Tuning a minibinder against Head Tail Connector Protein

The chemical problem at this site is how to cover a greasy stretch of helix with charges along its edges. On Head Tail Connector Protein, methionines, a valine and a tyrosine offer nonpolar surface, while the lysines, arginine and glutamate around them need polar partners or access to water. All structures and binding effects described here are computed predictions, with nothing measured.

Target sequence: MQDLKISSTFFEEIKNDCGVTWDNEKTNTRINGIVSNAIDEFQEWFGKDVDVEHYGNIRKMFMAYVRYHYYDHGEDFKKNYASDIMNERMKYEVTEYEKSKQANVS

Starting binder, 76 residues: SVKEEAKKAYEEFLELKASGKYNKEEDIKLLLRLMKTGGAYADYVVENGEYTDEAEKKREEILDAIRFLLKVIAQQ

Predicted complex (target, then binder):
């Protein structure tokens, strides 16, 4: 039995992106396992507070990560998305710096 | 080349880290160079299909350097 790490609405969108339009416990368990691993890896890249559901490039990459792994092409995700991952990780570092500057003004 | 420019930027970072002689304006210049060359190197890897352990390690090194420099700059 799985507790979802993401909203049920987003989980259904991910299932649809993978071509899963049915409700099957075995399939849901498999996809939720991939989602959990994806969250762990995205947190490693973008910090524990990353919002993978927020509309933007991180959400797009997260959905692609899950899709690639669902079709057993997970090794190809980091290769094909290397540039996108690098750019978003650099943006994250700058964003965190700017946040720390704002927090320290007071 | 793209790979050589990224390697040179990282070498300059290592020299800076070894010396500890930080200067905010110069550190920002190096930060921007690391970001530019790091992004260009990542583009090169995808464009040429050069998915090697060396390429992955270099990208991680550049990201670590960026993170380190941002923290140093924040403390100046």
């Amino acid at each position: 039995m799985q507790d979802l790490k993401i909203s049920s609405t987003f989980f259904e969108e991910i299932k649809n992106d993978c071509g899963v339009t049915w409700d099957n416990e075995k399939t849901n368990t498999r996809i939720n396992g991939i989602v959990s691993n994806a969250i762990d890896e995205f947190q490693e890249w973008f910090g524990k507070d990353v919002d993978v559901e927020h509309y933007g490039n991180i959400r797009k990459m997260f959905m692609a990560y899950v899709r690639y792994h669902y079709y057993d092409h997970g090794e190809d995700f980091k290769k094909n998305y290397a540039s996108d991952i690098m750019n978003e990780r650099m943006k994250y570092e700058v964003t965190e710096y700017e946040k720390s500057k704002q927090a320290n003004v007071s | 080349s793209v790979k050589e420019e990224a390697k040179k930027a990282y070498e300059e970072f290592l020299e800076l880290k070894a010396s500890g002689k930080y200067n905010k304006e110069e550190d920002i210049k190096l930060l921007l160079r690391l970001m530019k060359t790091g992004g260009a190197y990542a583009d090169y890897v995808v464009e040429n299909g050069e998915y090697t352990d060396e390429a992955e390690k270099k990208r991680e090194e550049i990201l670590d350097a960026i993170r380190f420099l941002l923290k140093v700059i924040a403390q100046q």

The binder meets the target mainly through its second and third helices. These cover target Met86, Met90, Val94 and Tyr97, while binder Glu60 and Arg67 form salt bridges with target Arg89 and Glu93. Every mutation below is in the binder, and each mutant is built on and compared with the incumbent, the best design up to that point.

1. Ile66Val yields a binder predicted to be looser. Isoleucine rests against target Met90 and Glu93, whereas valine, one carbon shorter, only grazes Glu93. The likely cost is lost nonpolar contact with the methionine. The starting design remains the incumbent.

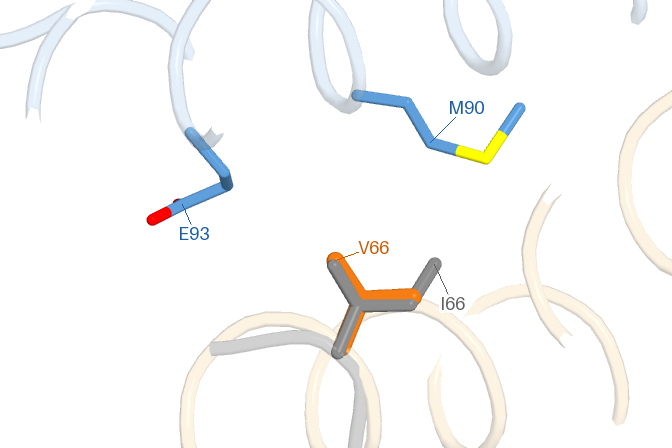
Ile66Val beside target Met90 and Glu93, with the old side chain gray, the new one orange and target residues blue. Here and below, any dashes link polar atoms that lie close in one sampled model; the text follows the consensus of the predictions, so the two can differ.

2. With Arg67Gln in place, the binder is predicted to bind far worse. Arginine lies along target Glu93 and forms a salt bridge with it, though it also sits near the like-charged target Arg89. With neutral glutamine, no reliable binding arrangement emerges. The attraction apparently outweighs the repulsion, and Arg67 stays.

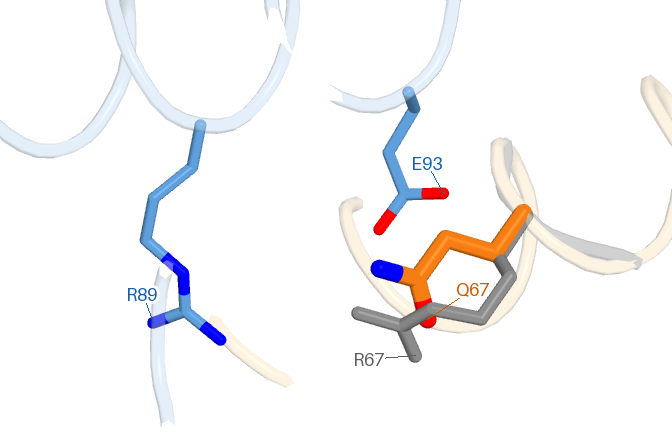
Arg67Gln laid onto the earlier design's pose, with target Arg89 and Glu93.

3. The binder is altered by Ala42Glu+Ala74Val, and its modelled grip loosens greatly. Ala42 nestles against target Ser83 and Met86, and Ala74 against target Tyr97; the mutant has no dependable placement. A buried carboxylate or a crowded valine could be responsible, but the pair cannot be separated. Both alanines stay.

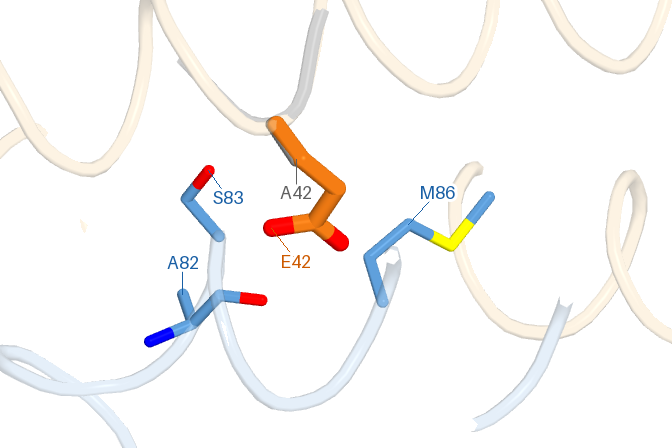
Ala42Glu laid onto the earlier design's pose, with target Ala82, Ser83 and Met86.

4. Leu63Tyr gives a much looser predicted binder. Leucine sits among target Met86, Arg89 and Met90, in the middle of the site. With tyrosine the docking becomes uncertain, perhaps because a rigid ring cannot fit the space that leucine fills. The incumbent stands.

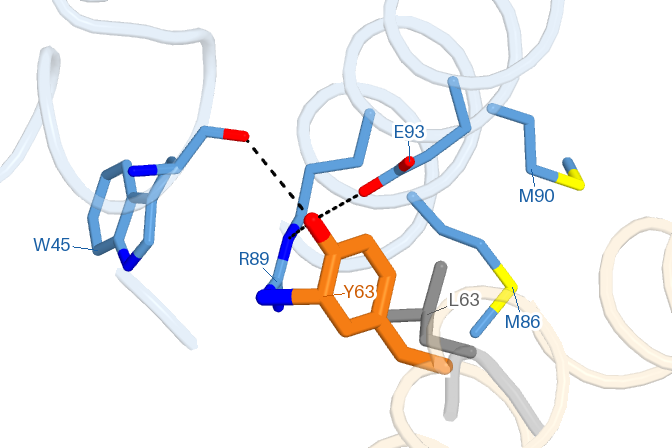
Leu63Tyr with target Trp45, Met86, Arg89, Met90 and Glu93.

5. With Leu63Trp, predicted binding is far worse. Leucine's contacts with the target methionines and Arg89 again give way to an unsettled complex. Since tryptophan has no hydroxyl, the shared problem with tyrosine is probably aromatic bulk and shape. Leu63 is kept.

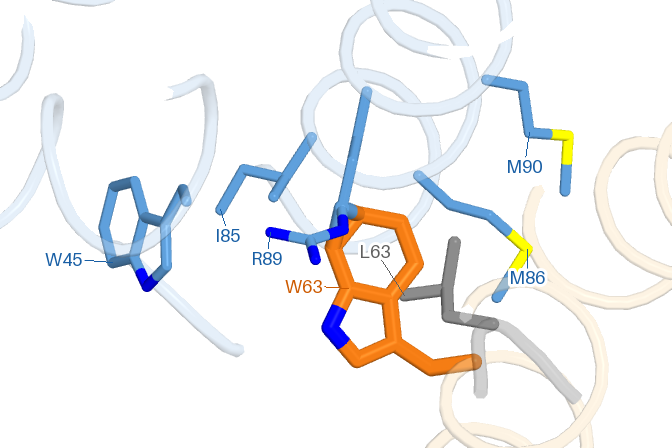
Leu63Trp with target Trp45, Ile85, Met86, Arg89 and Met90.

6. Ile66His sharply weakens the computed grip. A flat, polar ring replaces the hydrocarbon lying on target Met90 and Glu93, and the binder finds no convincing position. Together with valine, this suggests that position 66 needs both isoleucine's reach and its nonpolar character. The incumbent is unchanged.

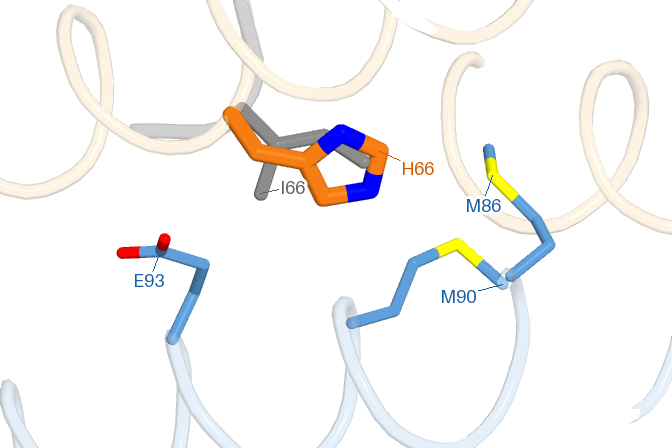
Ile66His laid onto the earlier design's pose, with target Met86, Met90 and Glu93.

7. Asn48Asp+Ile62Trp yields a binder predicted to be tighter. Loop residue 48 has no lasting target contact in either form, while Trp62 leans on target Met86 as isoleucine did. Helix 2 also resettles: the Gly39 backbone gains a hydrogen bond to target Asn87, and Asp43 moves its hydrogen bond from target Ser83 to that residue's backbone. Ala42 trades contact with Ser83 for target Ala82, which Val46 releases. A broad indole can suit methionine well, but neither mutation is tested alone. Both enter the new incumbent.

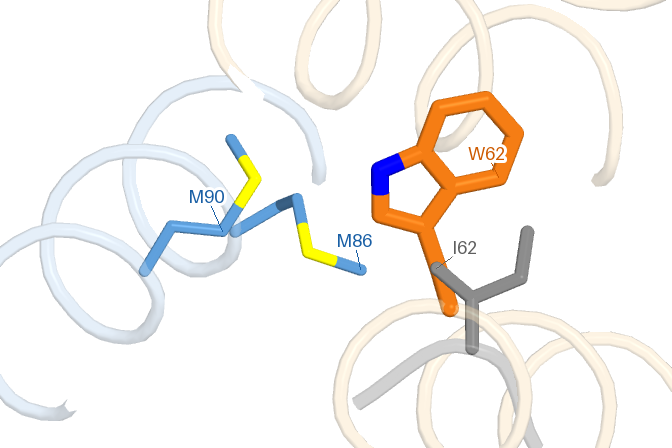
Ile62Trp with target Met86 and Met90.

8. Carrying Leu34Met+Ile66His, the binder is expected to bind far worse. Leu34 only brushes target Met90, Ile66 presses against it, and the mutant cannot be placed with confidence. His66 alone had a similar effect on the starting design, so this says little about Met34. Neither is adopted.

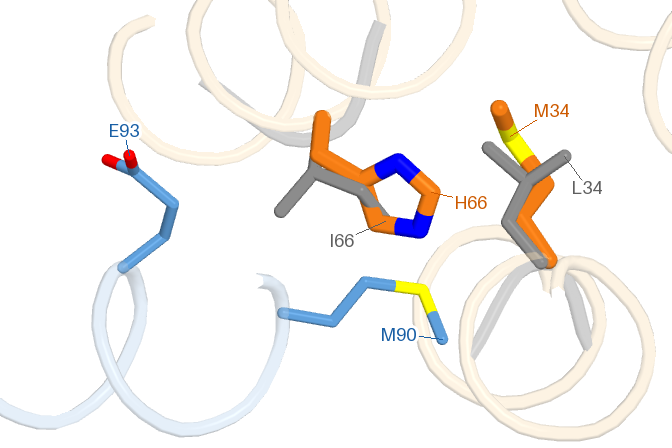
Leu34Met+Ile66His laid onto the earlier design's pose, with target Met90 and Glu93.

9. The binder is altered by Leu70Met, and its predicted hold becomes much weaker. Leucine contacts target Glu93 and Tyr97; methionine retains these and also reaches target Val94. The contacts do not explain the loss, although methionine's greater flexibility might contribute. Leu70 stays.

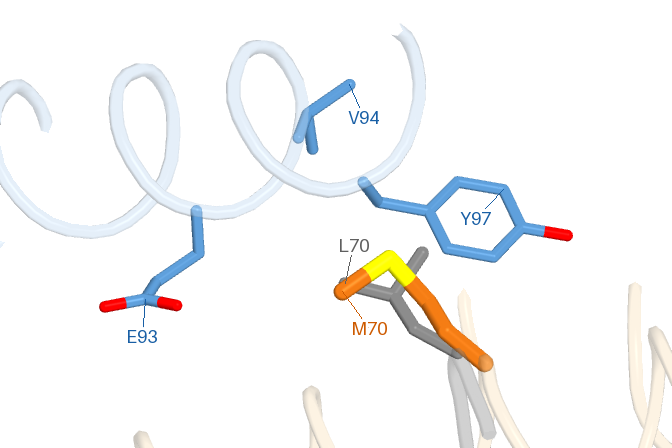
Leu70Met with target Glu93, Val94 and Tyr97.

10. Gly38Trp produces a far looser binder in the prediction. This helix 2 glycine skims target Met86, Asn87 and Met90. Tryptophan leaves no trustworthy arrangement, presumably because the helices approach too closely here to admit it. The incumbent stands.

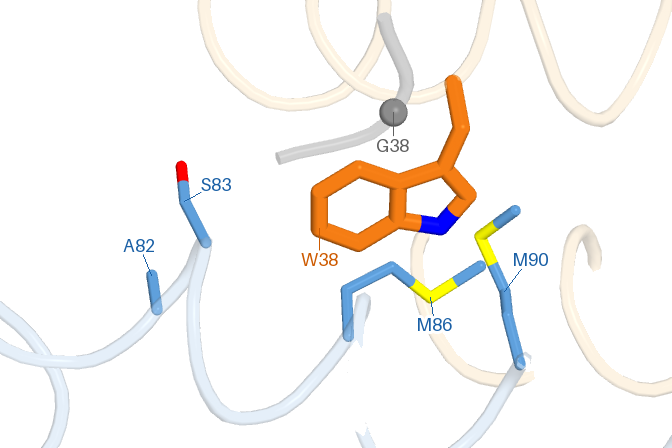
Gly38Trp with target Ala82, Ser83, Met86 and Met90.

11. With Gly38Ser in place, the binder is predicted to bind much worse. Even this small side chain replaces glycine's light contact with target Met86, Asn87 and Met90 with an uncertain docking. As large and small replacements fare alike, glycine's lack of a side chain is probably what matters. Gly38 is retained.

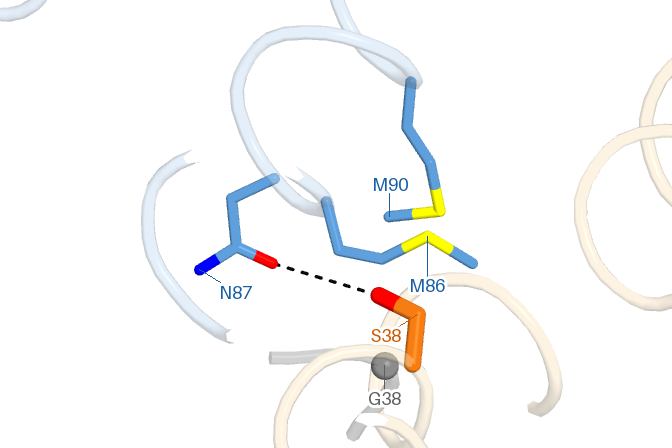
Gly38Ser with target Met86, Asn87 and Met90.

12. Gly39Leu+Asp43Glu greatly loosens the modelled grip. The Gly39 backbone hydrogen-bonds to target Ser83 and Asn87, and Asp43 lies against Ser83 and bonds to its backbone. No dependable complex is found for the mutant. Either larger side chain might disrupt these close polar contacts, and neither is kept.

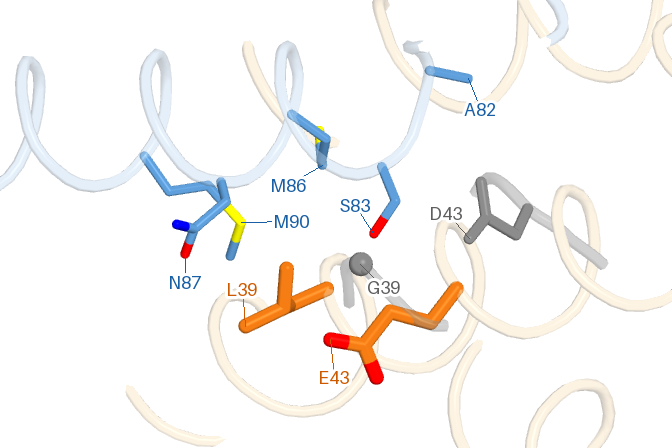
Gly39Leu+Asp43Glu with target Ala82, Ser83, Met86, Asn87 and Met90.

13. Glu11Ala yields a tighter predicted binder. Position 11 is in helix 1 and makes no persistent target contact before or after, so the contacts offer no explanation. Alanine's preference for helices, or the removal of a charge, could act indirectly. This mutant becomes the incumbent.

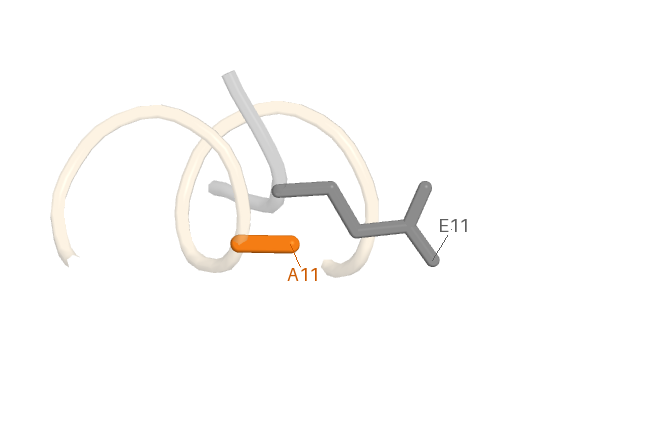
Glu11Ala, with no target residue close enough to be drawn.

14. With Gly49Asp, predicted binding is about the same. The loop glycine just reaches target Lys79, but aspartate makes no steady contact, while binder Val46 regains target Ala82. Putting an acid near a lysine does not guarantee a salt bridge. The incumbent keeps Gly49.

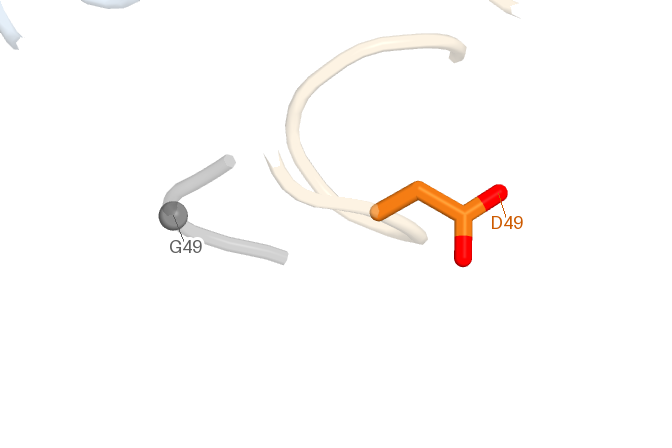
Gly49Asp with the old binder laid onto the new pose and no target residue close enough to be drawn.

15. The binder is altered by Glu50Ser+Ile66Val, and its computed grip slackens greatly. Serine loses the faint contact that loop residue Glu50 has with target Lys79, while Val66 still meets target Met90. Valine was unfavorable alone on the starting design and may cover the methionine less fully, but its share of this loss is unknown. Both mutations are dropped.

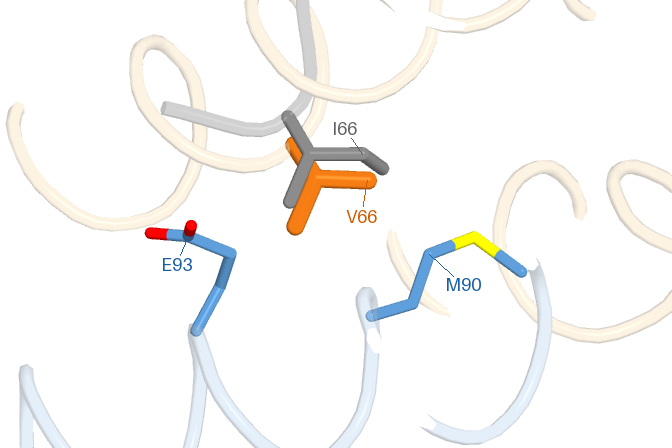
Ile66Val with target Met90 and Glu93.

16. Gly39Ser+Trp62Leu gives a binder predicted to be far looser. Ser39 hydrogen-bonds to target Asn87, replacing glycine's backbone bond to target Ser83, and Leu62 still touches target Met86. Binder Asp43 stops nestling against Ser83 and shifts its hydrogen bond off that residue's backbone to its side chain, while Tyr51 gains contact with target Lys79. A displaced helix 2 or reduced cover of Met86 could each be the cause. The incumbent stands.

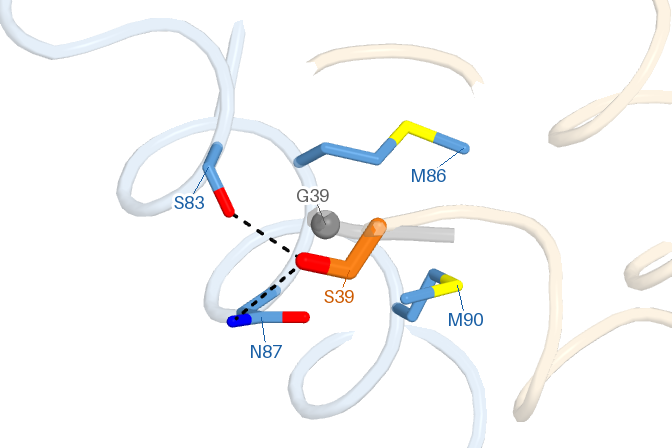
Gly39Ser with target Ser83, Met86, Asn87 and Met90.

17. With Met35Trp in place, the binder is expected to bind far worse. Methionine lies across target Met90 and Val94, whereas the tryptophan mutant has no well-defined placement. A flexible chain can probably follow this surface where a rigid double ring cannot. Met35 stays.

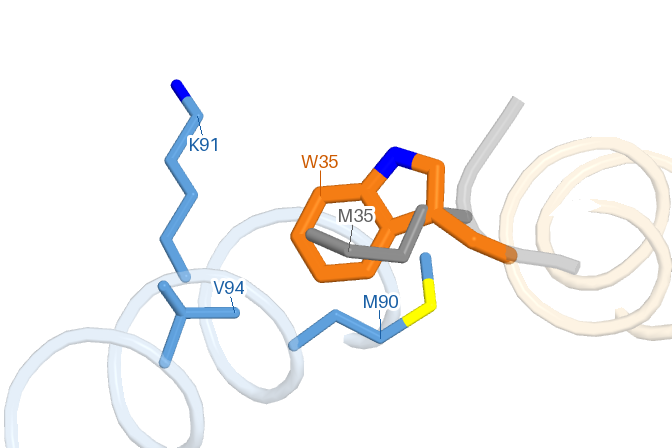
Met35Trp with target Met90, Lys91 and Val94.

18. Arg59Ile tightens the predicted grip. Both side chains rest on target Met86, and binder Val46 picks up contact with target Ala82. Isoleucine plausibly makes a better nonpolar partner for the methionine, and it removes a positive charge from the neighborhood of target Arg89. The mutation is carried forward.

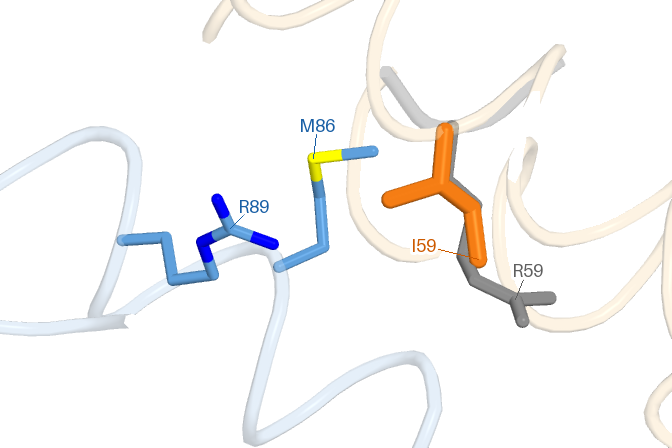
Arg59Ile with target Met86 and Arg89.

The best design overall is this last incumbent, which carries Glu11Ala+Asn48Asp+Arg59Ile+Ile62Trp. It is predicted to bind far better than the start, with a confidently modelled interface.

Final sequence: SVKEEAKKAYAEFLELKASGKYNKEEDIKLLLRLMKTGGAYADYVVEDGEYTDEAEKKIEEWLDAIRFLLKVIAQQ

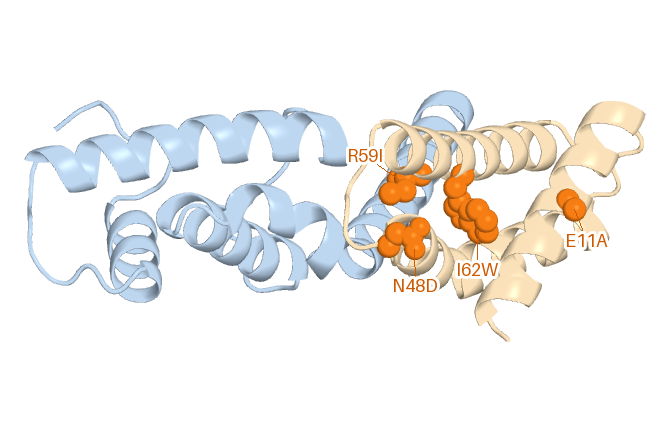
The whole final complex, with the target pale blue, the binder pale orange and side chains that differ from the start as orange spheres.

The predictions favor closely fitted nonpolar cover for the target's methionines. Binder Ala42, Ile59, Trp62 and Leu63 surround target Met86, while Met35, Leu63 and Ile66 cover target Met90. Further along, binder Leu70 and Ala74 meet target Tyr97. Shape appears to matter as much as greasiness: tryptophan is accommodated at 62, but aromatics at 35 or 63, valine or histidine at 66 and methionine at 70 are all disfavored.

The predictions also favor a close approach by helix 2, with glycine at 38. Keeping Gly39, Ala42 and Asp43 beside target Ala82 and Ser83 is the cautious choice, although their replacements appear only in double mutants. At the edges, the preferred design pairs binder Arg67 with target Glu93 and Glu60 with target Arg89. The changes to avoid are neutralizing Arg67, adding a side chain at 38, and forcing rings into spaces that aliphatic side chains already fill.